The starting design was a 63-residue minibinder, a helix followed by strands, with no reliably predicted position on its target, a bacterial acetolactate synthase small subunit. All structures and binding outcomes here were computed, and none was checked by experiment.

Target: MTGSANDKITPKGFMALRLTVNNHPGVMSHVCGLFARRAFNVEGILVTPQQGGDTSRIWLVVNADARLGQMIRQVRKLYDVLEVLAFEADESSLERMDECMAGWEQAGPCAEIGA

Starting design: QITLEEAARRAAEAFGALEEAIDYSGRRNLTILIKRDRDTGTVKAVVRDRDGNLVERIEIEIQ

Structure prediction before any mutation:
């Protein structure tokens, strides 16, 4: 849907998933197993610790896919996954990840991907 | 740090069968950013500690 010819246009459909998970070995393996089985294209992952140290936040930027709703329901059922939120995302989300990557490589400040 | 190389390697495998990268991030108070370059297929993983220092940077080709 292209309402205007402005730089707000999102030429590719992306979704950003924000997971809150317990910091247990295997939690990421379970999440990845679901995505890999469906051959999802993951464009980027940001993993940050949460205050307190017992949980982490995972941002996954994926291509929009009709199967994503089913995927989210399956991720929510995993034992160590406490919360899953989904946001529409666009090229600016990927650009912010690129900016974070570049800044980290230069040991500079980096804004977290928050949507 | 439970081997930053191991965590980065596991994070890079995450685009195919993601494993264990987050375990080390949460326990070590590290931030991990993994990004695929869609033009080259290269995956970069960058690990930063709570003080903002670059702890590790890995470029990994997937497939």

Each candidate was compared with the incumbent, the best design up to then. Replaced residues are the binder's, and the residues they touch are the target's.

The first candidate was V46->L, in the binder's second strand, where no contacts could yet be assigned. Predicted binding improved, and this became the incumbent. Leucine lay against target M101, W104 and E105, its extra reach probably helping to anchor the binder on that largely hydrophobic patch.

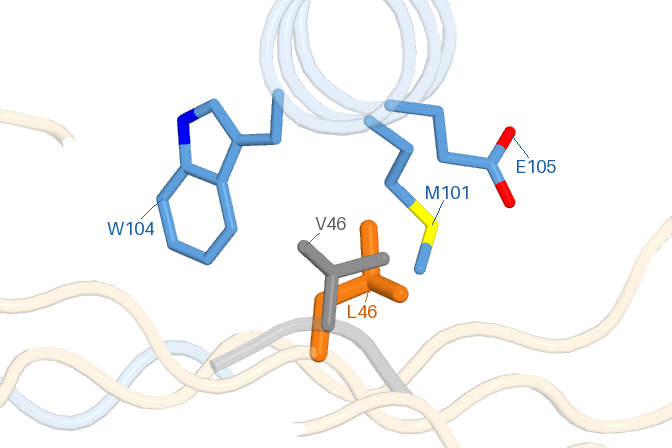
V46->L beside target M101, W104 and E105, with the old side chain gray, the new one orange and target residues blue. These views use one predicted model apiece and draw its polar contacts as dashes; some don't hold up in repeat predictions, and the text doesn't count them.

I22->H + Y24->R + R27->W + K35->P came next. I22 had rested on M28, Y24 had grazed N23 and P25, and R27 had brushed G53. K35 had lain along L94, M97, D98 and M101, forming a salt bridge with D98. The predicted loss was large, with no dependable pose. Proline was a suspect, since it removes the charge and disrupts strands.

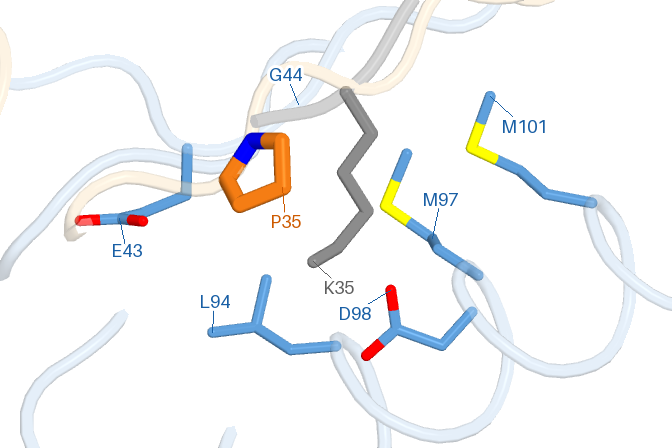
K35->P overlaid on the incumbent's pose, near target L94, M97, D98 and M101.

I34->A shortened a first-strand residue whose backbone hydrogen-bonded to that of I45. Predicted binding was essentially unchanged. The bond, which needs no particular side chain, survived. The pose shifted, bringing binder F15 onto V42 and I45 while other helix contacts lapsed, apparently an even trade.

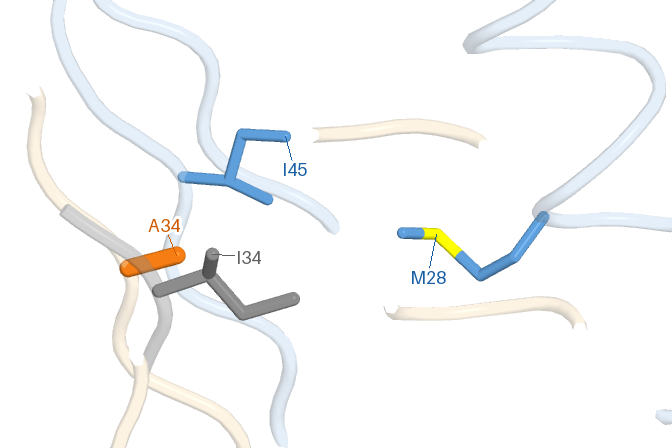
I34->A with target M28 and I45.

R48->K altered a second-strand residue lying against W104. The prediction hardly moved. Lysine kept the contact, suggesting that either long, positive side chain could cover the indole ring.

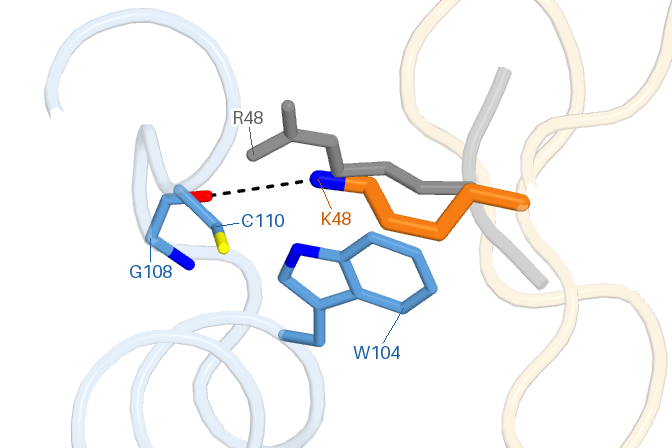
R48->K with target W104, G108 and C110.

In I22->M + I34->F + R38->T + R48->K, the old residues had supplied, respectively, contact with M28, the backbone bond to I45, a salt bridge to E91 and contact with W104. Predicted binding was reduced, and the placement became uncertain. Lysine had been tolerated alone, so suspicion fell on the others, including possible crowding by phenylalanine.

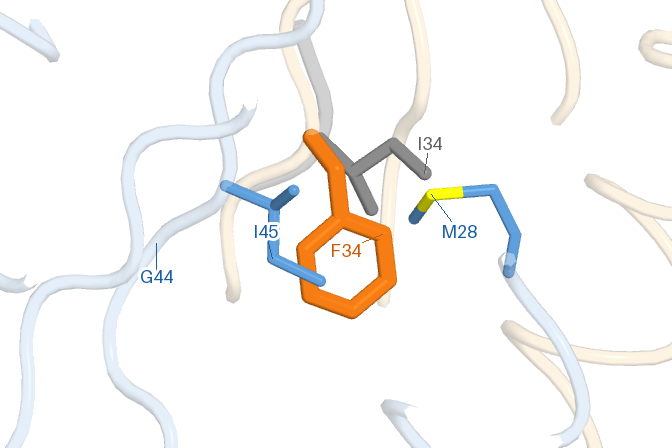
I34->F with target M28, G44 and I45.

Y24->R + R36->F + R38->M + L54->R changed the residue bridging to E91, R38, along with light contacts from Y24 to N23 and P25, R36 to E43, and L54 to W104 and E105. A predicted loss followed, without a trustworthy pose. Removing two arginines near target glutamates may have contributed.

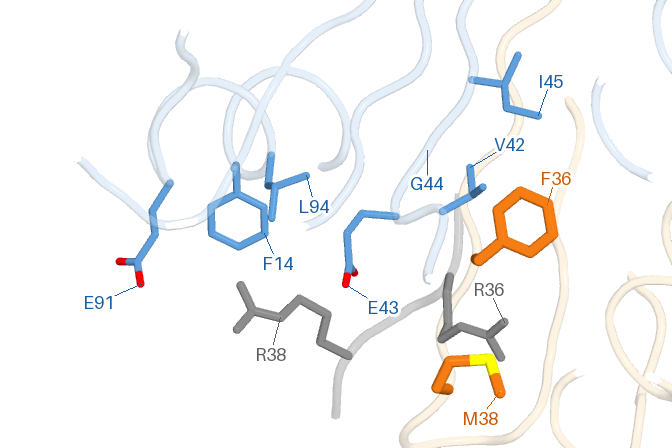
R36->F and R38->M near target E43 and E91.

R38->Y changed only the loop arginine paired with E91. Predicted binding stayed about level. Tyrosine leaned on E43 and hydrogen-bonded to it, seemingly compensating for the salt bridge. The incumbent kept its arginine.

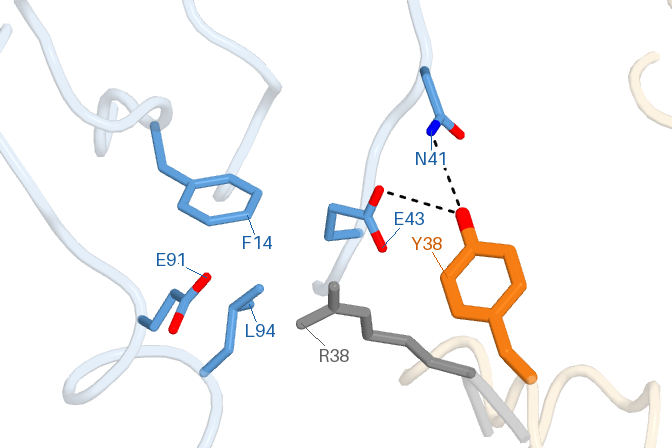
R38->Y with target N41, E43 and E91.

E5->Y + N29->W + T31->I + I34->L followed. E5 had sat against C32, A36 and V42, N29 had skimmed P49, T31 had met W104, and I34 had paired with I45. Predicted binding fell sharply, and no pose was convincing. The added aromatic bulk might have interfered, but no cause was isolated.

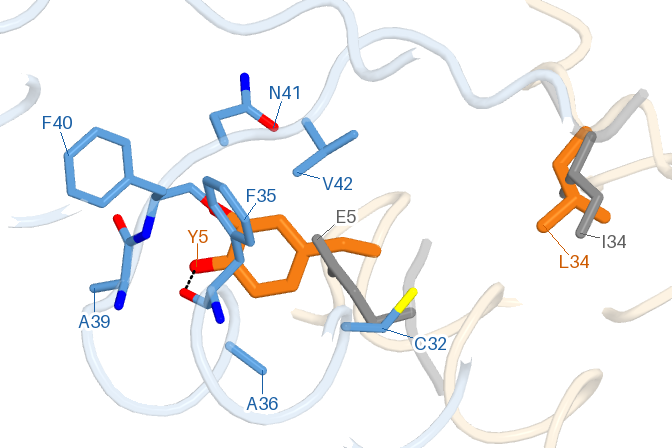
E5->Y and I34->L, with target C32, A36 and V42 among the residues drawn.

A11->R + D23->E + R38->Y combined two helix replacements with the loop tyrosine. A11 had lacked a steady partner, D23 had touched P25 and bonded to the G26 backbone, and R38 had paired with E91. The result was a predicted gain, and all three were carried forward. In a shifted pose, binder R11 hydrogen-bonded to N41 and Y38 to E43, while E23 only grazed H24, P25 and G26. Arginine's reach plausibly helped, though its share could not be separated.

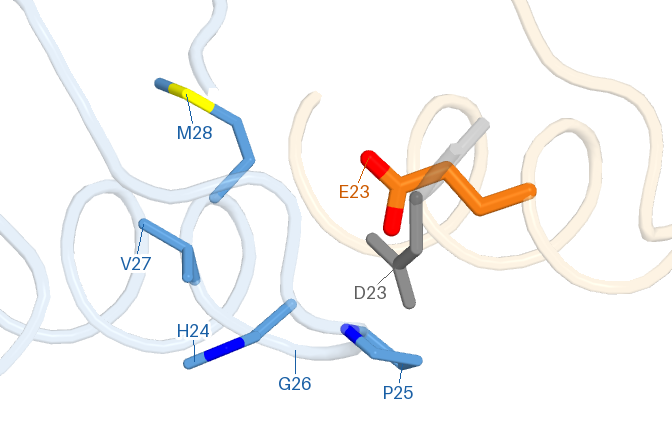
D23->E beside target H24, P25 and G26.

I34->A was then tried on this incumbent, where I34 still paired with the I45 backbone. Predicted binding improved greatly, and alanine was kept. The pairing persisted, binder L18 reached M28 and binder E19 bonded to the G26 backbone, although binder K35 and K44 lost contact with M101. The smaller side chain may have let the helix settle closer, a benefit that evidently depended on the preceding replacements.

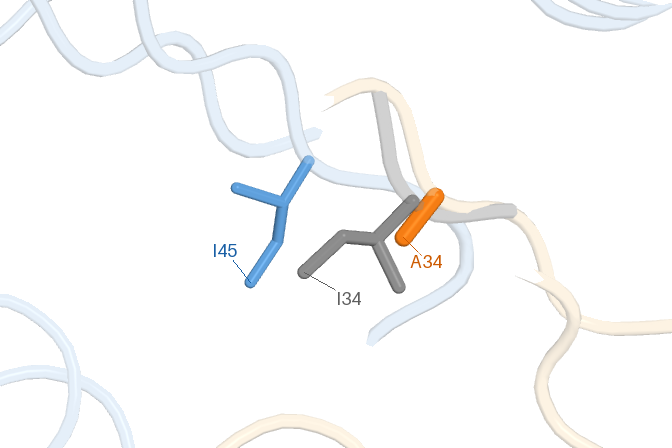
I34->A with target I45.

With E13->Q + K35->E + A45->M + L54->K, the main contacts involved were K35's, against L94 and in a salt bridge with D98. E13 had only brushed A36, A45 had grazed M101, and L54 had skimmed W104 and E105. A large predicted loss left the binder without a settled position. Repulsion between the new glutamate and D98 was a plausible contributor.

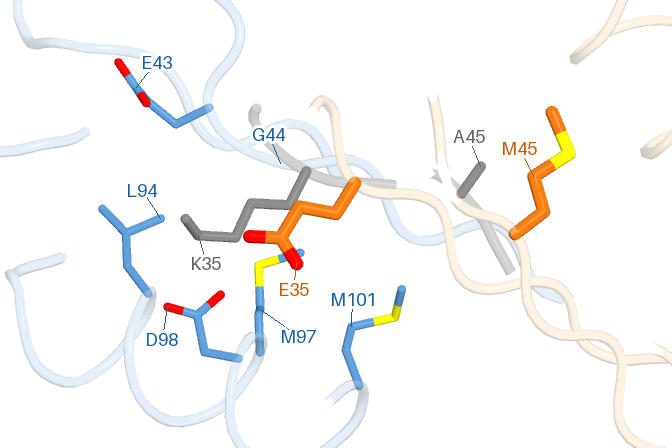
K35->E and A45->M near target E43, D98 and M101.

L33->I + A34->E + G52->W altered L33, nestled among target L46, C100, M101 and W104, along with the I45-paired A34 and a loop glycine without steady contacts. Predicted binding was much reduced, and the pose became unreliable. Isoleucine's branching may have fitted the pocket poorly, or glutamate may have buried a charge.

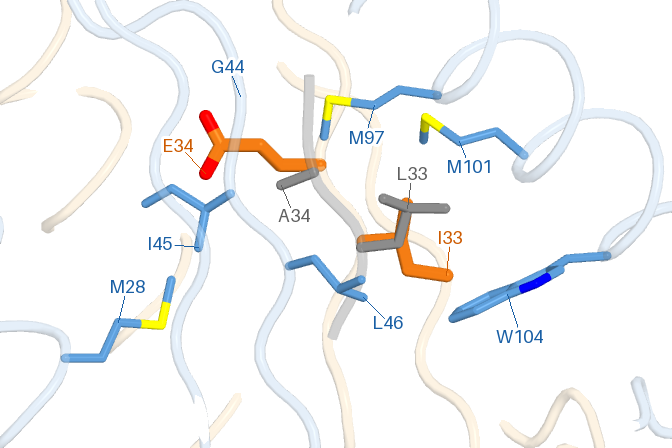
L33->I and A34->E overlaid on the incumbent's pose, near target I45, L46, M101 and W104.

R11->H + L33->A + R57->K involved R11's hydrogen bond to N41, the same pocket leucine, and third-strand R57's salt bridge to E105. This brought a large predicted loss. Histidine found no steady partner, and alanine retained only C100. Lysine gave up E105 for contacts around W104, A107, G108 and C110, which apparently could not offset an emptier pocket and the missing polar links.

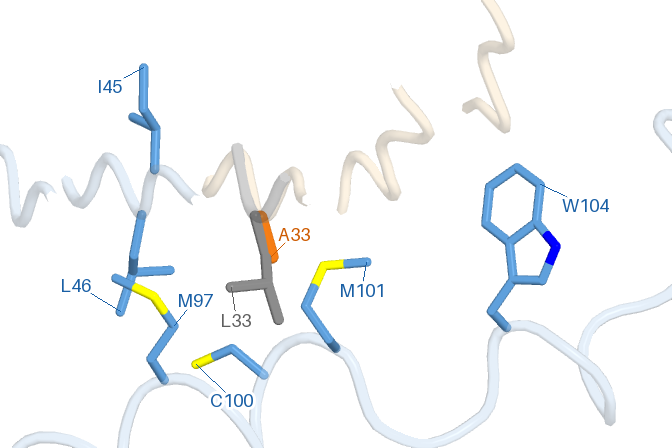
L33->A among target L46, C100, M101 and W104.

E5->D + L30->Q + R48->M + R57->K came next. E5 had touched A39, L30 had grazed V47 and P49, R48 had covered W104 and bonded to the G108 backbone, and R57 had paired with E105. Predicted binding was reduced. Aspartate and glutamine kept similar contacts, methionine met W104 and P109 without the hydrogen bond, and lysine scarcely reached E105. Losing both arginines' polar links may have mattered.

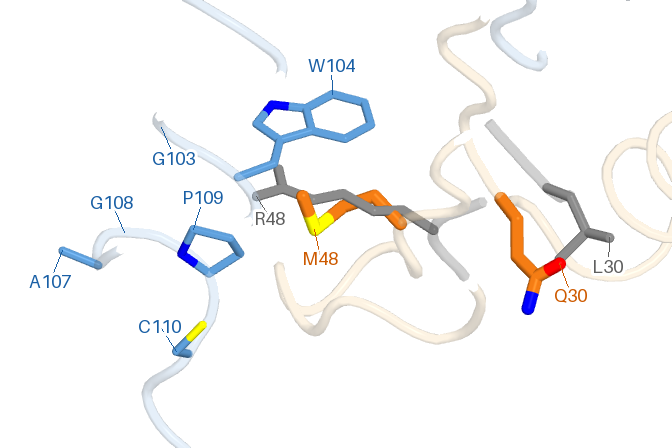
R48->M and L30->Q, with target W104, G108 and P109 among the residues drawn.

F15->S + R36->D + L46->A changed residues in the helix and two strands. F15 had spanned V42 through I45, R36 had held E43 by backbone bond and salt bridge, and binder L46 had rested on M101, W104 and E105. The predicted loss was large, with no credible pose. Shrinking two hydrophobic anchors and setting an acid beside E43 could each have contributed.

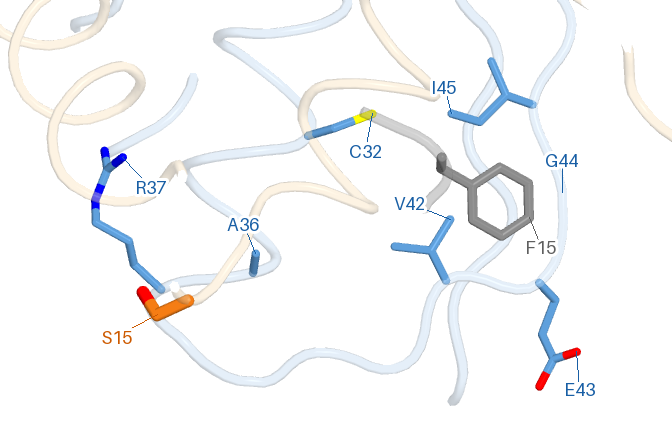
F15->S overlaid on the incumbent's pose, near target C32, V42 and I45.

In E5->P + K44->E + R48->Y, E5 had touched A39, K44 had brushed M101, and R48 had engaged W104 and G108. Predicted binding dropped steeply, leaving the placement unresolved. Proline may have disturbed the helix, or glutamate may have been repelled by the acidic target surface around M101.

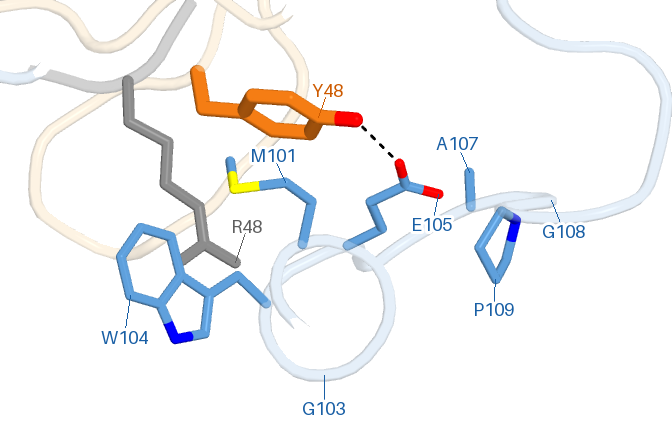
R48->Y with target M101, W104 and G108.

G16->K + E19->A + T31->I + K35->R followed. G16's backbone had bonded to S29, E19 had hydrogen-bonded to G26, M28 and S29, T31 had met W104, and K35 had engaged L94 and D98. Predicted binding improved, making this the incumbent. Binder K16 lay along S29, C32 and G33, A19 rested on M28 and S29, and I31 lightly touched V47 through P49. Binder R35 bridged to both E43 and D98 while lying against L94, M97 and M101. Its broad charged group and the fuller helix contact offered likely explanations, though neither was tested alone.

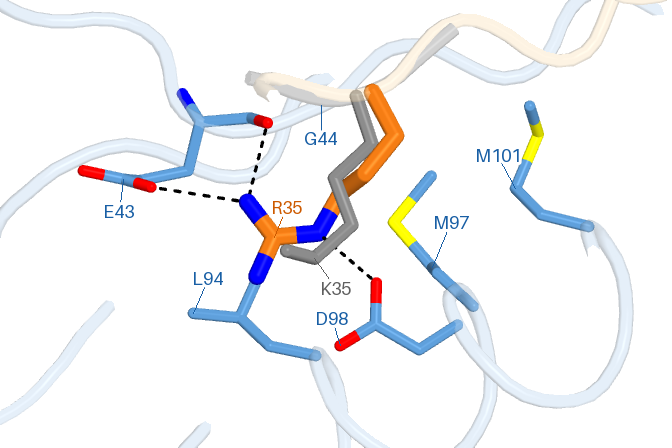
K35->R with target E43, L94, M97, D98 and M101.

R9->Q changed a helix residue resting on A36 and A39. Predicted binding was effectively unchanged, and arginine stayed. Glutamine kept only A39, suggesting that the charge mattered little beside these alanines.

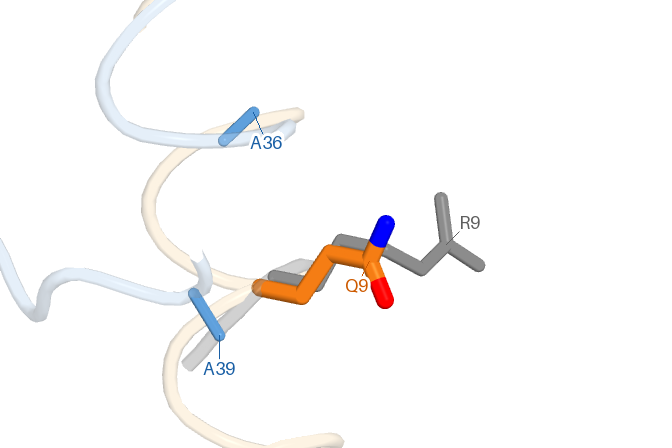
R9->Q with target A36 and A39.

L30->I swapped a loop residue that skimmed V47, T48 and P49. It produced no clear predicted gain or loss and was not kept. Isoleucine still grazed V47 and P49, consistent with a peripheral position.

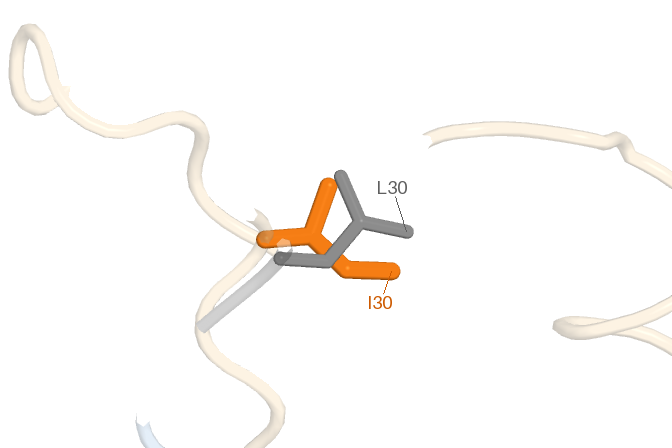
L30->I, with no target residue close enough to be drawn.

The best design overall carried A11->R + G16->K + E19->A + D23->E + T31->I + I34->A + K35->R + R38->Y + V46->L. It had a confidently modelled interface and a large predicted gain over the start.

Final design: QITLEEAARRRAEAFKALAEAIEYSGRRNLIILARRDYDTGTVKALVRDRDGNLVERIEIEIQ

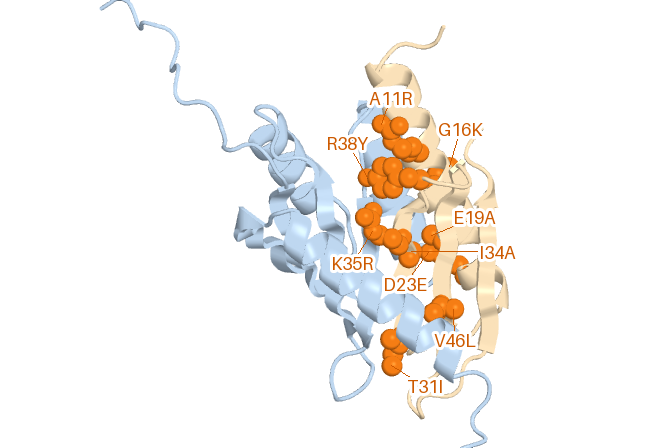
The final complex, target pale blue and binder pale orange, with side chains that differ from the start as orange spheres.

The predictions favored a binder whose first strand paired, through the backbones of positions 32, 34 and 36, with target V47, I45 and E43, with a small alanine at 34. They favored leucines at binder 33 and 46 against target M101 and W104, a long positive side chain at 48 over W104, and phenylalanine at 15 against target C32 and V42 through I45. Arginines at binder 35 and 36 suited the acidic target residues E43 and D98. Along the binder's helix, R11 reached target N41, K16 and A19 lay by target S29, and E23 hydrogen-bonded around target G26 through S29.

The predictions argued against shrinking the hydrophobic anchors, placing acids at binder 35, 36 or 44, putting bulk or charge at 34, and introducing proline into the helix or first strand. Those warnings came mainly from combined replacements, so each was less certain than the single-replacement gains at binder 46 and 34.